# Swaps in an antibody Fv against a putative pterin-4-alpha-carbinolamine dehydratase

The antibody Fv covered a largely acidic helix and a neighbouring strand on a bacterial putative pterin-4-alpha-carbinolamine dehydratase. Nothing was measured in the lab: the structures were predicted, and each effect was judged from the computed interface.

Target sequence: MQCNLASKECIPCKGDVPPLAEKELADLLENLGNSWEVAEGKKLTKEYKFGNFREALAFTNRVGELAESQGHHPEIHLAWGRVKLVIRTHKIDGLTESDFILAAKADQLPR

Starting design: VH: EVKLLESGGGLVKPGGSLKLSCTASGITIRNSGMSWVRQIPEKRLEWVASIYFTGGTYYPDSVAGRFTISRDNVRNILYLQMSSLRSEDTALYYCARGIRLEYWGQGTLVTVSS VL: DIVMTQAAFSNPVTLGTSASISCRSTKSLLSSFGIQLLYWYLQKPGQSPQLLIYQVVNRASGVPNRFSSSGSGTDFTLRISRVEAEDVGVYYCAQRLDGRYTFGGGTKLEIK

Predicted starting complex, target first:
Amino acid sequence: MQCNLASKECIPCKGDVPPLAEKELADLLENLGNSWEVAEGKKLTKEYKFGNFREALAFTNRVGELAESQGHHPEIHLAWGRVKLVIRTHKIDGLTESDFILAAKADQLPR
Amino acid sequence: EVKLLESGGGLVKPGGSLKLSCTASGITIRNSGMSWVRQIPEKRLEWVASIYFTGGTYYPDSVAGRFTISRDNVRNILYLQMSSLRSEDTALYYCARGIRLEYWGQGTLVTVSS
Amino acid sequence: DIVMTQAAFSNPVTLGTSASISCRSTKSLLSSFGIQLLYWYLQKPGQSPQLLIYQVVNRASGVPNRFSSSGSGTDFTLRISRVEAEDVGVYYCAQRLDGRYTFGGGTKLEIK
């Protein structure tokens, strides 16, 4: 069976999980794809574009509901015609697999 | 359309140095993995350098200490600085974009011969 | 280093039939995240390599669905259904488990 990030569930960070190493980040980023980037080695980012503010706001709300359901919360930067997501694991000042899982699920949301 | 164009290959004597360039167009190399892979015609492909989106660099033992990968994210150019060249470094050098090596250039030939 | 082994030639195939190309590694290619870090490339005569399949099961953009790959651990197979004349070339498997790429020696697809 093929591994699919979007089918996994975010696991609450227990504080003892080490941040992903550079090669682990590369493996997960390759699997995730879809124009996601790793910034500063600590943040997973993507900007979505929309035709107007109403569409961007609707997507923002869907991301918000997803974040609540997963117990894992991004920064959501809403502006006219665009939404930027910034995902990281605050407790470890870095990235975990759950950050990539949330990103993959966000990519499946209706725009 | 993505294009990668290598340049800087040529004839060099053993012990010499050479700097290869790879100019990317249609895609940025910022925050991307980039690699150099070489091939003696109709022979095995051999990875020789990678730079990760975080800036980390990696090399096989065969070139470690002699080759340096770097990039200029503003000019969108990848480099390979080669020093202490040996005859076994003779090959066609490709640059490739992405961790999965999704885009390849046409290659630039390096010949190390006295 | 992880050694990737392929036969130098496939069994010759008739156009329109299926071909299989095997690849073996000296170490399991399964990452701690359940991702098999095995890749297939095609080098057509006079051309640069091109990515066909990444992480065993994913076709690269523009690759027809008659190309597929299977396997796990140390044994992998590329399958080409309905082989076409344009499929001629050398097929390389490769791995990058520890961020260090190694390539198989390549398998030349032969058509009867």

Numbering is sequential along each chain. Each trial was compared with the parent sequence, the best design up to that point.

## Trial 1: heavy-chain T54V and Y58K

Heavy-chain T54V with Y58K ranked far worse. Both CDR-H2 residues had hydrogen-bonded to target E22, and the tyrosine had also rested against target K23. Losing both hydroxyls may have mattered, but the variant could not be placed reliably on the target.

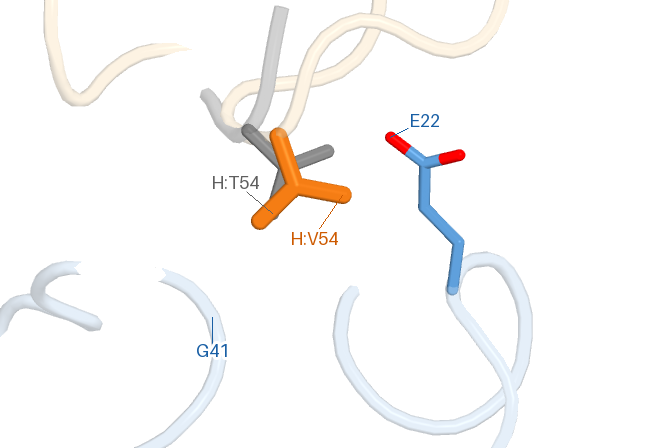
Heavy-chain T54V near target E22 and G41, with the old side chain gray, the new one orange and target residues blue. The close-ups each come from a single predicted structure, whose polar contacts are dashed; the discussion ignores those that don't recur across predictions.

## Trial 2: heavy-chain T54N and light-chain L37K

Pairing heavy-chain T54N with light-chain L37K was expected to reduce affinity. Asparagine replaced the threonine bonded to target E22, while lysine added a charge where the CDR-L1 leucine had grazed target D27. The predicted complex was too uncertain to show whether either found a partner.

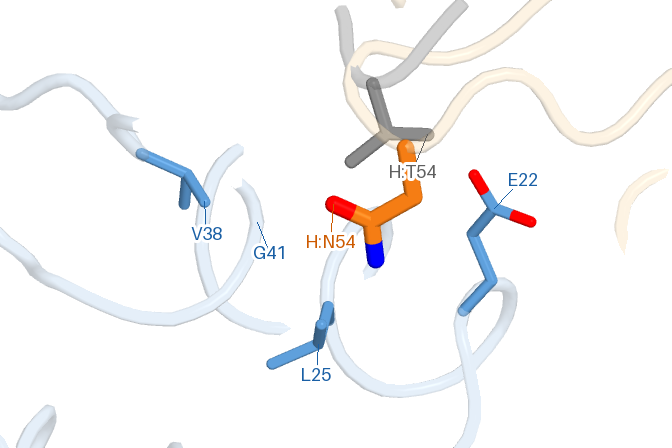
Heavy-chain T54N near target E22, L25, V38 and G41.

## Trial 3: heavy-chain F53L and R100Y, light-chain F33I

Heavy-chain F53L and R100Y with light-chain F33I ranked far worse. The CDR-H3 arginine had formed a salt bridge with target E30, which tyrosine cannot do, and both phenylalanines had covered target leucines. No dependable binding mode emerged, so the cause remained unclear.

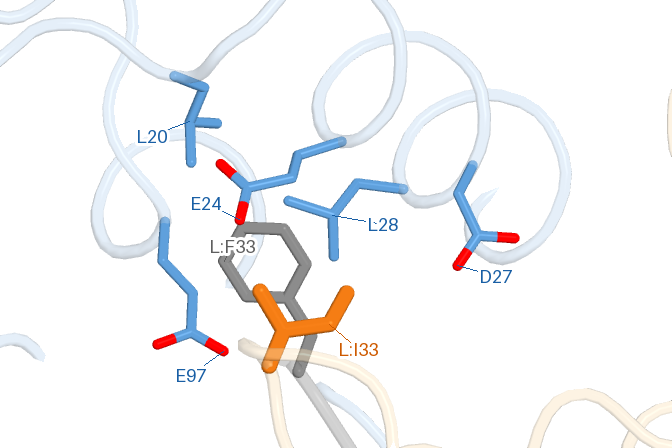
Light-chain F33I near target L20, E24, D27, L28 and E97.

## Trial 4: heavy-chain T54Q and light-chain R96L

A large drop in affinity was predicted for heavy-chain T54Q with light-chain R96L. Glutamine lengthened the side chain facing target E22, and leucine removed the CDR-L3 charge that had bridged target D27 and E30. That lost charge was a plausible cause, although the new geometry was uncertain.

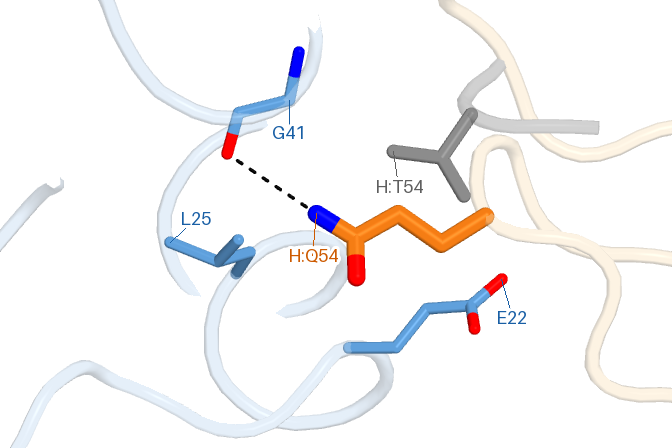
Heavy-chain T54Q near target E22, L25 and G41.

## Trial 5: heavy-chain F53L and T54I

Heavy-chain F53L with T54I ranked about the same and was not kept. The phenylalanine had lain across target L25, A26, L29 and V38, a hydrophobic patch that leucine only skimmed. Isoleucine reached target G41, and the loop gained backbone hydrogen bonds to target E22, perhaps offsetting that loss.

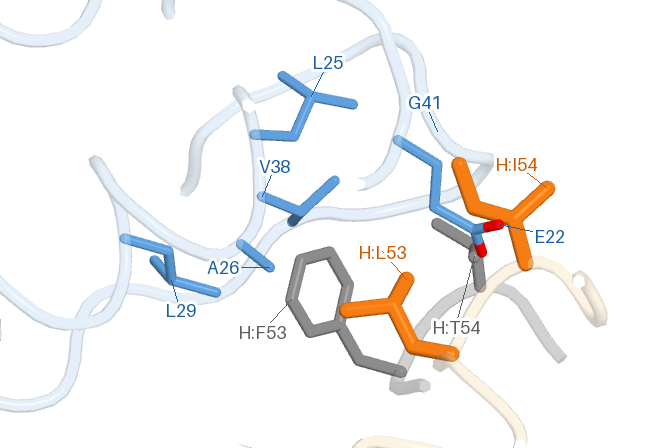
Heavy-chain F53L and T54I near target E22, L29, V38 and G41.

## Trial 6: light-chain S31N and I35T

Light-chain S31N with I35T was expected to enhance affinity greatly, and both swaps entered the parent sequence. In CDR-L1, asparagine hydrogen-bonded to target D27, which the shorter serine had scarcely reached. Threonine turned a packing contact with target N31 into a hydrogen bond, and light-chain F33 gained contact with target D27. Better polar pairing probably helped, though neither swap was tested alone.

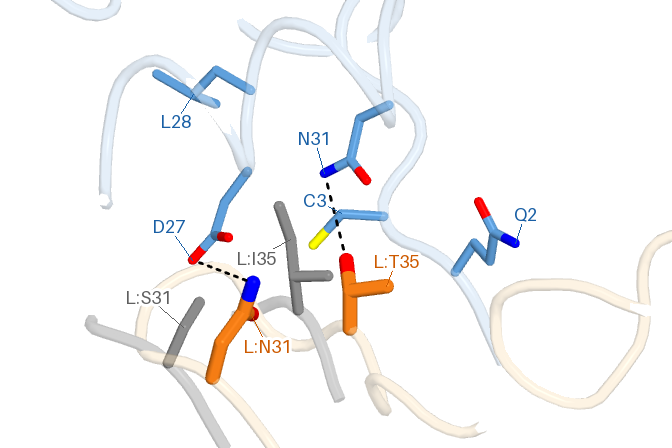
Light-chain S31N and I35T near target D27, L28 and N31.

## Trial 7: heavy-chain F53Y and I99P

With heavy-chain F53Y and I99P, the design ranked far worse. Tyrosine kept most of the hydrophobic patch but lost target L25. In CDR-H3, proline only brushed target A26 and E30, whereas isoleucine had sat against both and L29. Thinner packing along the helix may explain the decline.

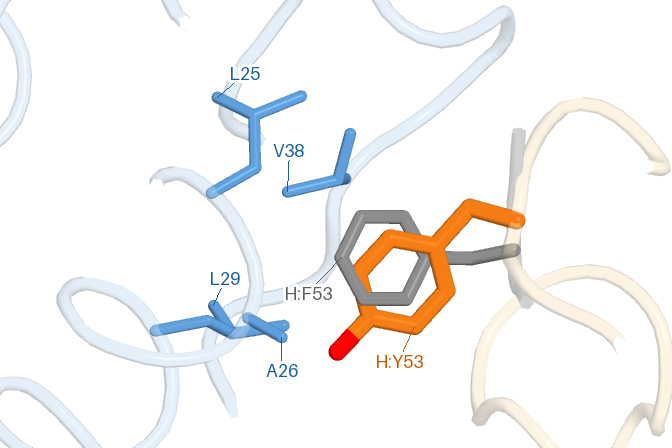
Heavy-chain F53Y near target L25, A26, L29 and V38.

## Trial 8: heavy-chain S32H, light-chain F33Y and L37V

Heavy-chain S32H with light-chain F33Y and L37V was expected to reduce affinity sharply. Histidine added only a faint contact with target E37, tyrosine lost the ring's contacts with target E24 and E97, and valine remained peripheral. Hydrogen bonds from light-chain N31 to target D27 and heavy-chain Y58 to target E22 also disappeared. No single swap could be blamed.

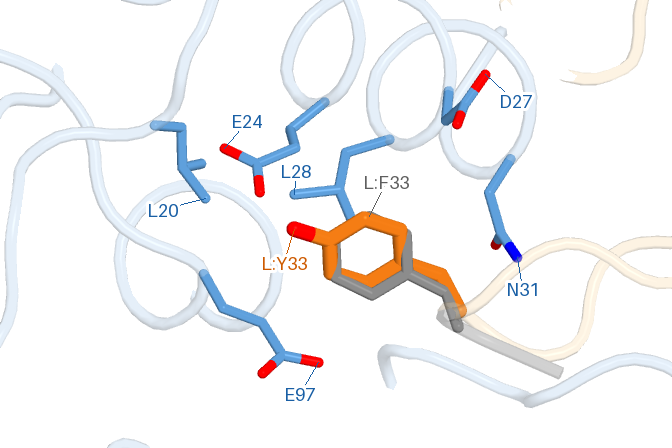
Light-chain F33Y near target E24, D27, L28 and E97.

## Trial 9: heavy-chain T54L and light-chain G99L

Heavy-chain T54L with light-chain G99L ranked better, and both were carried forward. The heavy-chain leucine gave up threonine's hydroxyl but nestled against target A21, E22, L25 and G41, bonding to E22 through its backbone. The CDR-L3 leucine reached target E22 and K23, where glycine had made no stable contact. The added packing apparently outweighed losses at heavy-chain Y52 and Y58.

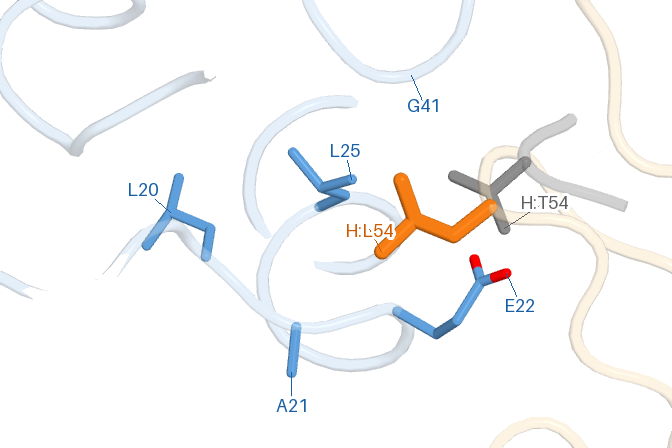
Heavy-chain T54L near target A21, E22, L25 and G41.

## Trial 10: heavy-chain F53S, light-chain Y39G and Q55F

Combining heavy-chain F53S with light-chain Y39G and Q55F gave a design that ranked far worse. Serine kept the backbone bond to target E22 but left the hydrophobic patch. Both light-chain swaps removed hydrogen bonds to target E30, and the new phenylalanine's contacts with target Q2 seemed insufficient compensation.

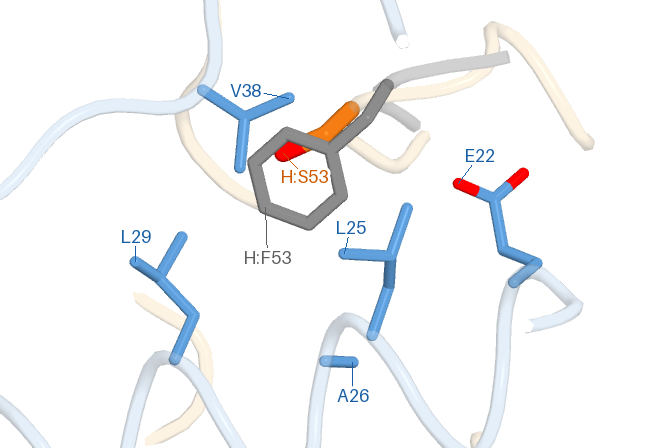
Heavy-chain F53S near target E22, L25, A26, L29 and V38.

## Trial 11: heavy-chain G56E and I99P, light-chain L37V

Heavy-chain G56E and I99P with light-chain L37V left predicted affinity essentially unchanged, and the parent sequence stood. Glutamate kept the backbone bond to target E22 and added packing despite their like charges. Proline retained only target A26, and valine withdrew from target E30. A restored bond from light-chain N31 to target D27 may have helped balance these losses.

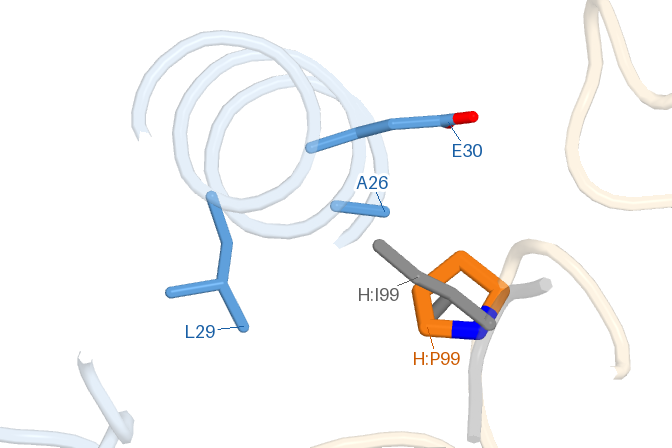
Heavy-chain I99P near target A26, L29 and E30.

## Trial 12: heavy-chain S32H and G56E, light-chain F33Y

Heavy-chain S32H and G56E with light-chain F33Y were expected to enhance affinity, and all three joined the parent sequence. The CDR-H1 histidine hydrogen-bonded to and lay against target E37, which serine had not engaged, while heavy-chain R97 lost its salt bridge there. Glutamate again added contact with target E22, and tyrosine preserved contacts with target D27 and L28. Two of these swaps had appeared in trial 8, suggesting that their value depended on the surrounding sequence.

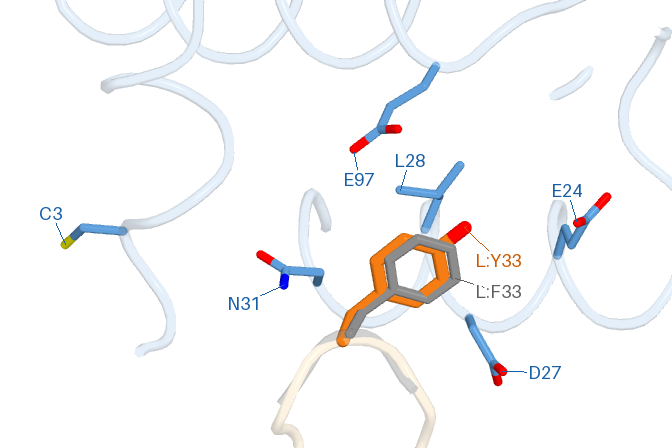
Light-chain F33Y near target E24, D27, L28 and N31.

## Trial 13: heavy-chain Y52W and I99L

Heavy-chain Y52W with I99L ranked about level with the parent sequence and was not adopted. Tryptophan met target E22 as tyrosine had, and leucine matched isoleucine's contacts with target A26, L29 and E30. This conserved packing may explain the tolerance, despite some polar contacts lost elsewhere.

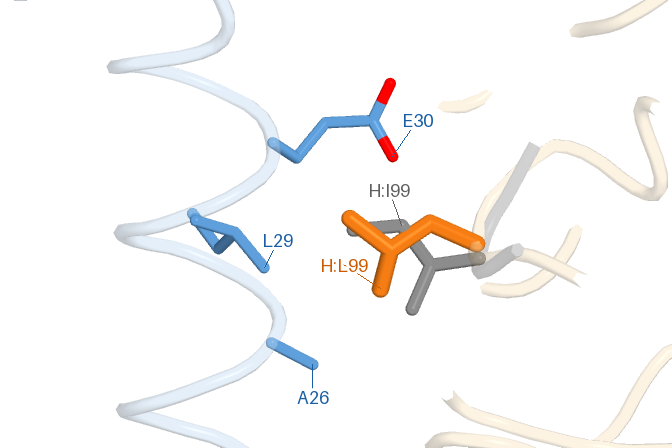
Heavy-chain I99L near target A26, L29 and E30.

## Trial 14: heavy-chain N31K and Y52W

Reduced affinity was expected from heavy-chain N31K with Y52W. Lysine formed a salt bridge with target E37 but gave up asparagine's contacts with target V38 and A39 and its bond to the E40 backbone. Tryptophan picked up target A26 as heavy-chain I99 lost it. The new charge pair apparently did not repay the lost fit.

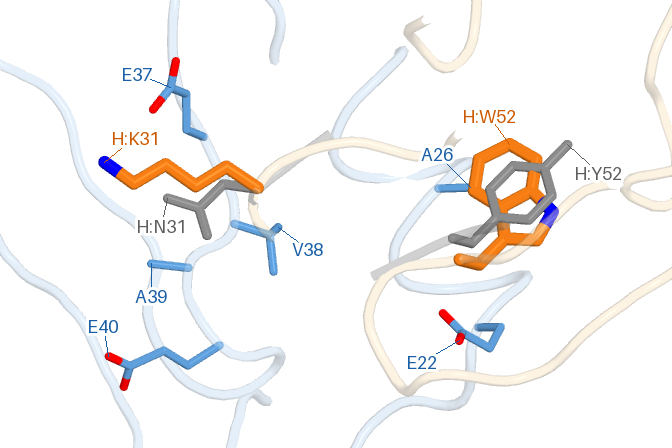
Heavy-chain N31K and Y52W near target E22, A26 and E37 to E40.

## Trial 15: heavy-chain Y52W and F53P

Heavy-chain Y52W with F53P ranked worse. Tryptophan again added target A26, but proline made only glancing contacts where phenylalanine had covered the hydrophobic patch. Proline also lacks an amide hydrogen, consistent with the lost backbone bond to target E22.

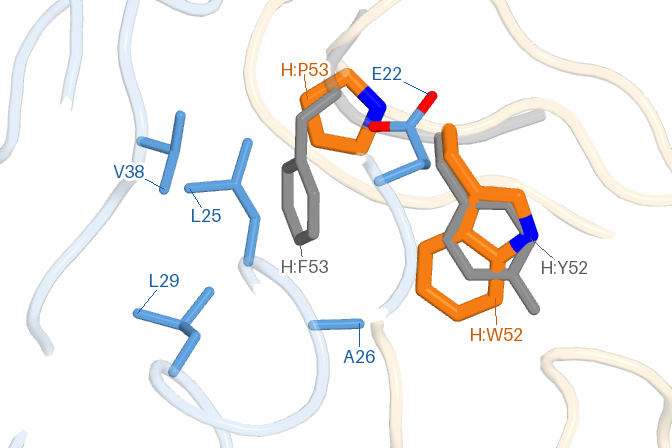
Heavy-chain Y52W and F53P near target E22, L25, A26, L29 and V38.

## Trial 16: heavy-chain Y52F and F53P

Heavy-chain Y52F with F53P was expected to reduce affinity. Phenylalanine preserved tyrosine's contact with target E22, while proline again forfeited the patch and the backbone bond. Light-chain Y33 and T35 gained bonds to target N31, seemingly too little to compensate. The repeated decline pointed to proline without isolating it.

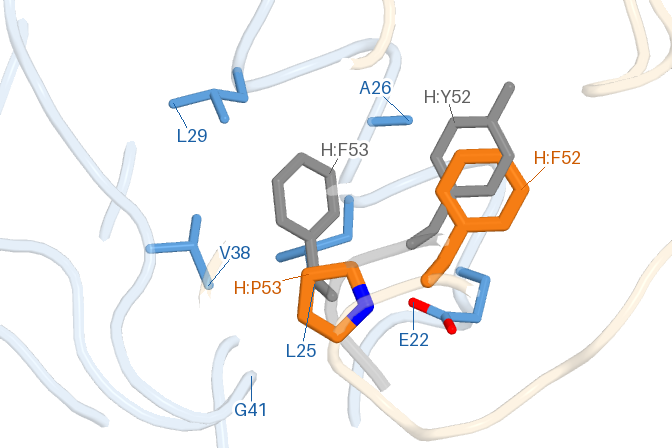
Heavy-chain Y52F and F53P near target E22, L25, V38 and G41.

## Final design

The design from trial 12 was best overall and ranked far better than the start, with a confidently predicted interface. It carried heavy-chain S32H, T54L and G56E and light-chain S31N, F33Y, I35T and G99L.

Final sequence: VH: EVKLLESGGGLVKPGGSLKLSCTASGITIRNHGMSWVRQIPEKRLEWVASIYFLGETYYPDSVAGRFTISRDNVRNILYLQMSSLRSEDTALYYCARGIRLEYWGQGTLVTVSS VL: DIVMTQAAFSNPVTLGTSASISCRSTKSLLNSYGTQLLYWYLQKPGQSPQLLIYQVVNRASGVPNRFSSSGSGTDFTLRISRVEAEDVGVYYCAQRLDLRYTFGGGTKLEIK

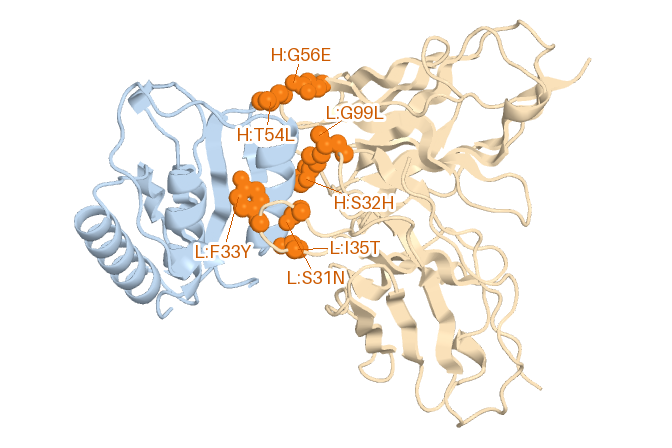
The final complex, with the target pale blue, the binder pale orange and side chains that differ from the start as orange spheres.

## What the predictions favored

The predictions favored hydrophobic cover along the helix: heavy-chain F53 over target L25, A26, L29 and V38, leucines at heavy-chain 54 and light-chain 99 around target E22, and isoleucine or leucine at heavy-chain 99.

They also favored donors and positive charges at the target's carboxylates. Target E30 was held by heavy-chain R100 and light-chain Y39, Q55 and R96, the last also bridging target D27. The CDR-H2 backbone bonded to target E22, heavy-chain H32 to target E37, and heavy-chain N31 to the target E40 backbone. Small polar residues at light-chain 31 and 35 together gave the largest gain, although their hydrogen bonds did not persist in the final model.

The combinations to avoid were those that removed either arginine or the light-chain donors to target E30, placed serine, proline or tyrosine at heavy-chain 53, or introduced lysine at the positions tried, despite the acidic surface. Because every trial combined swaps, these preferences for individual positions remain inferences.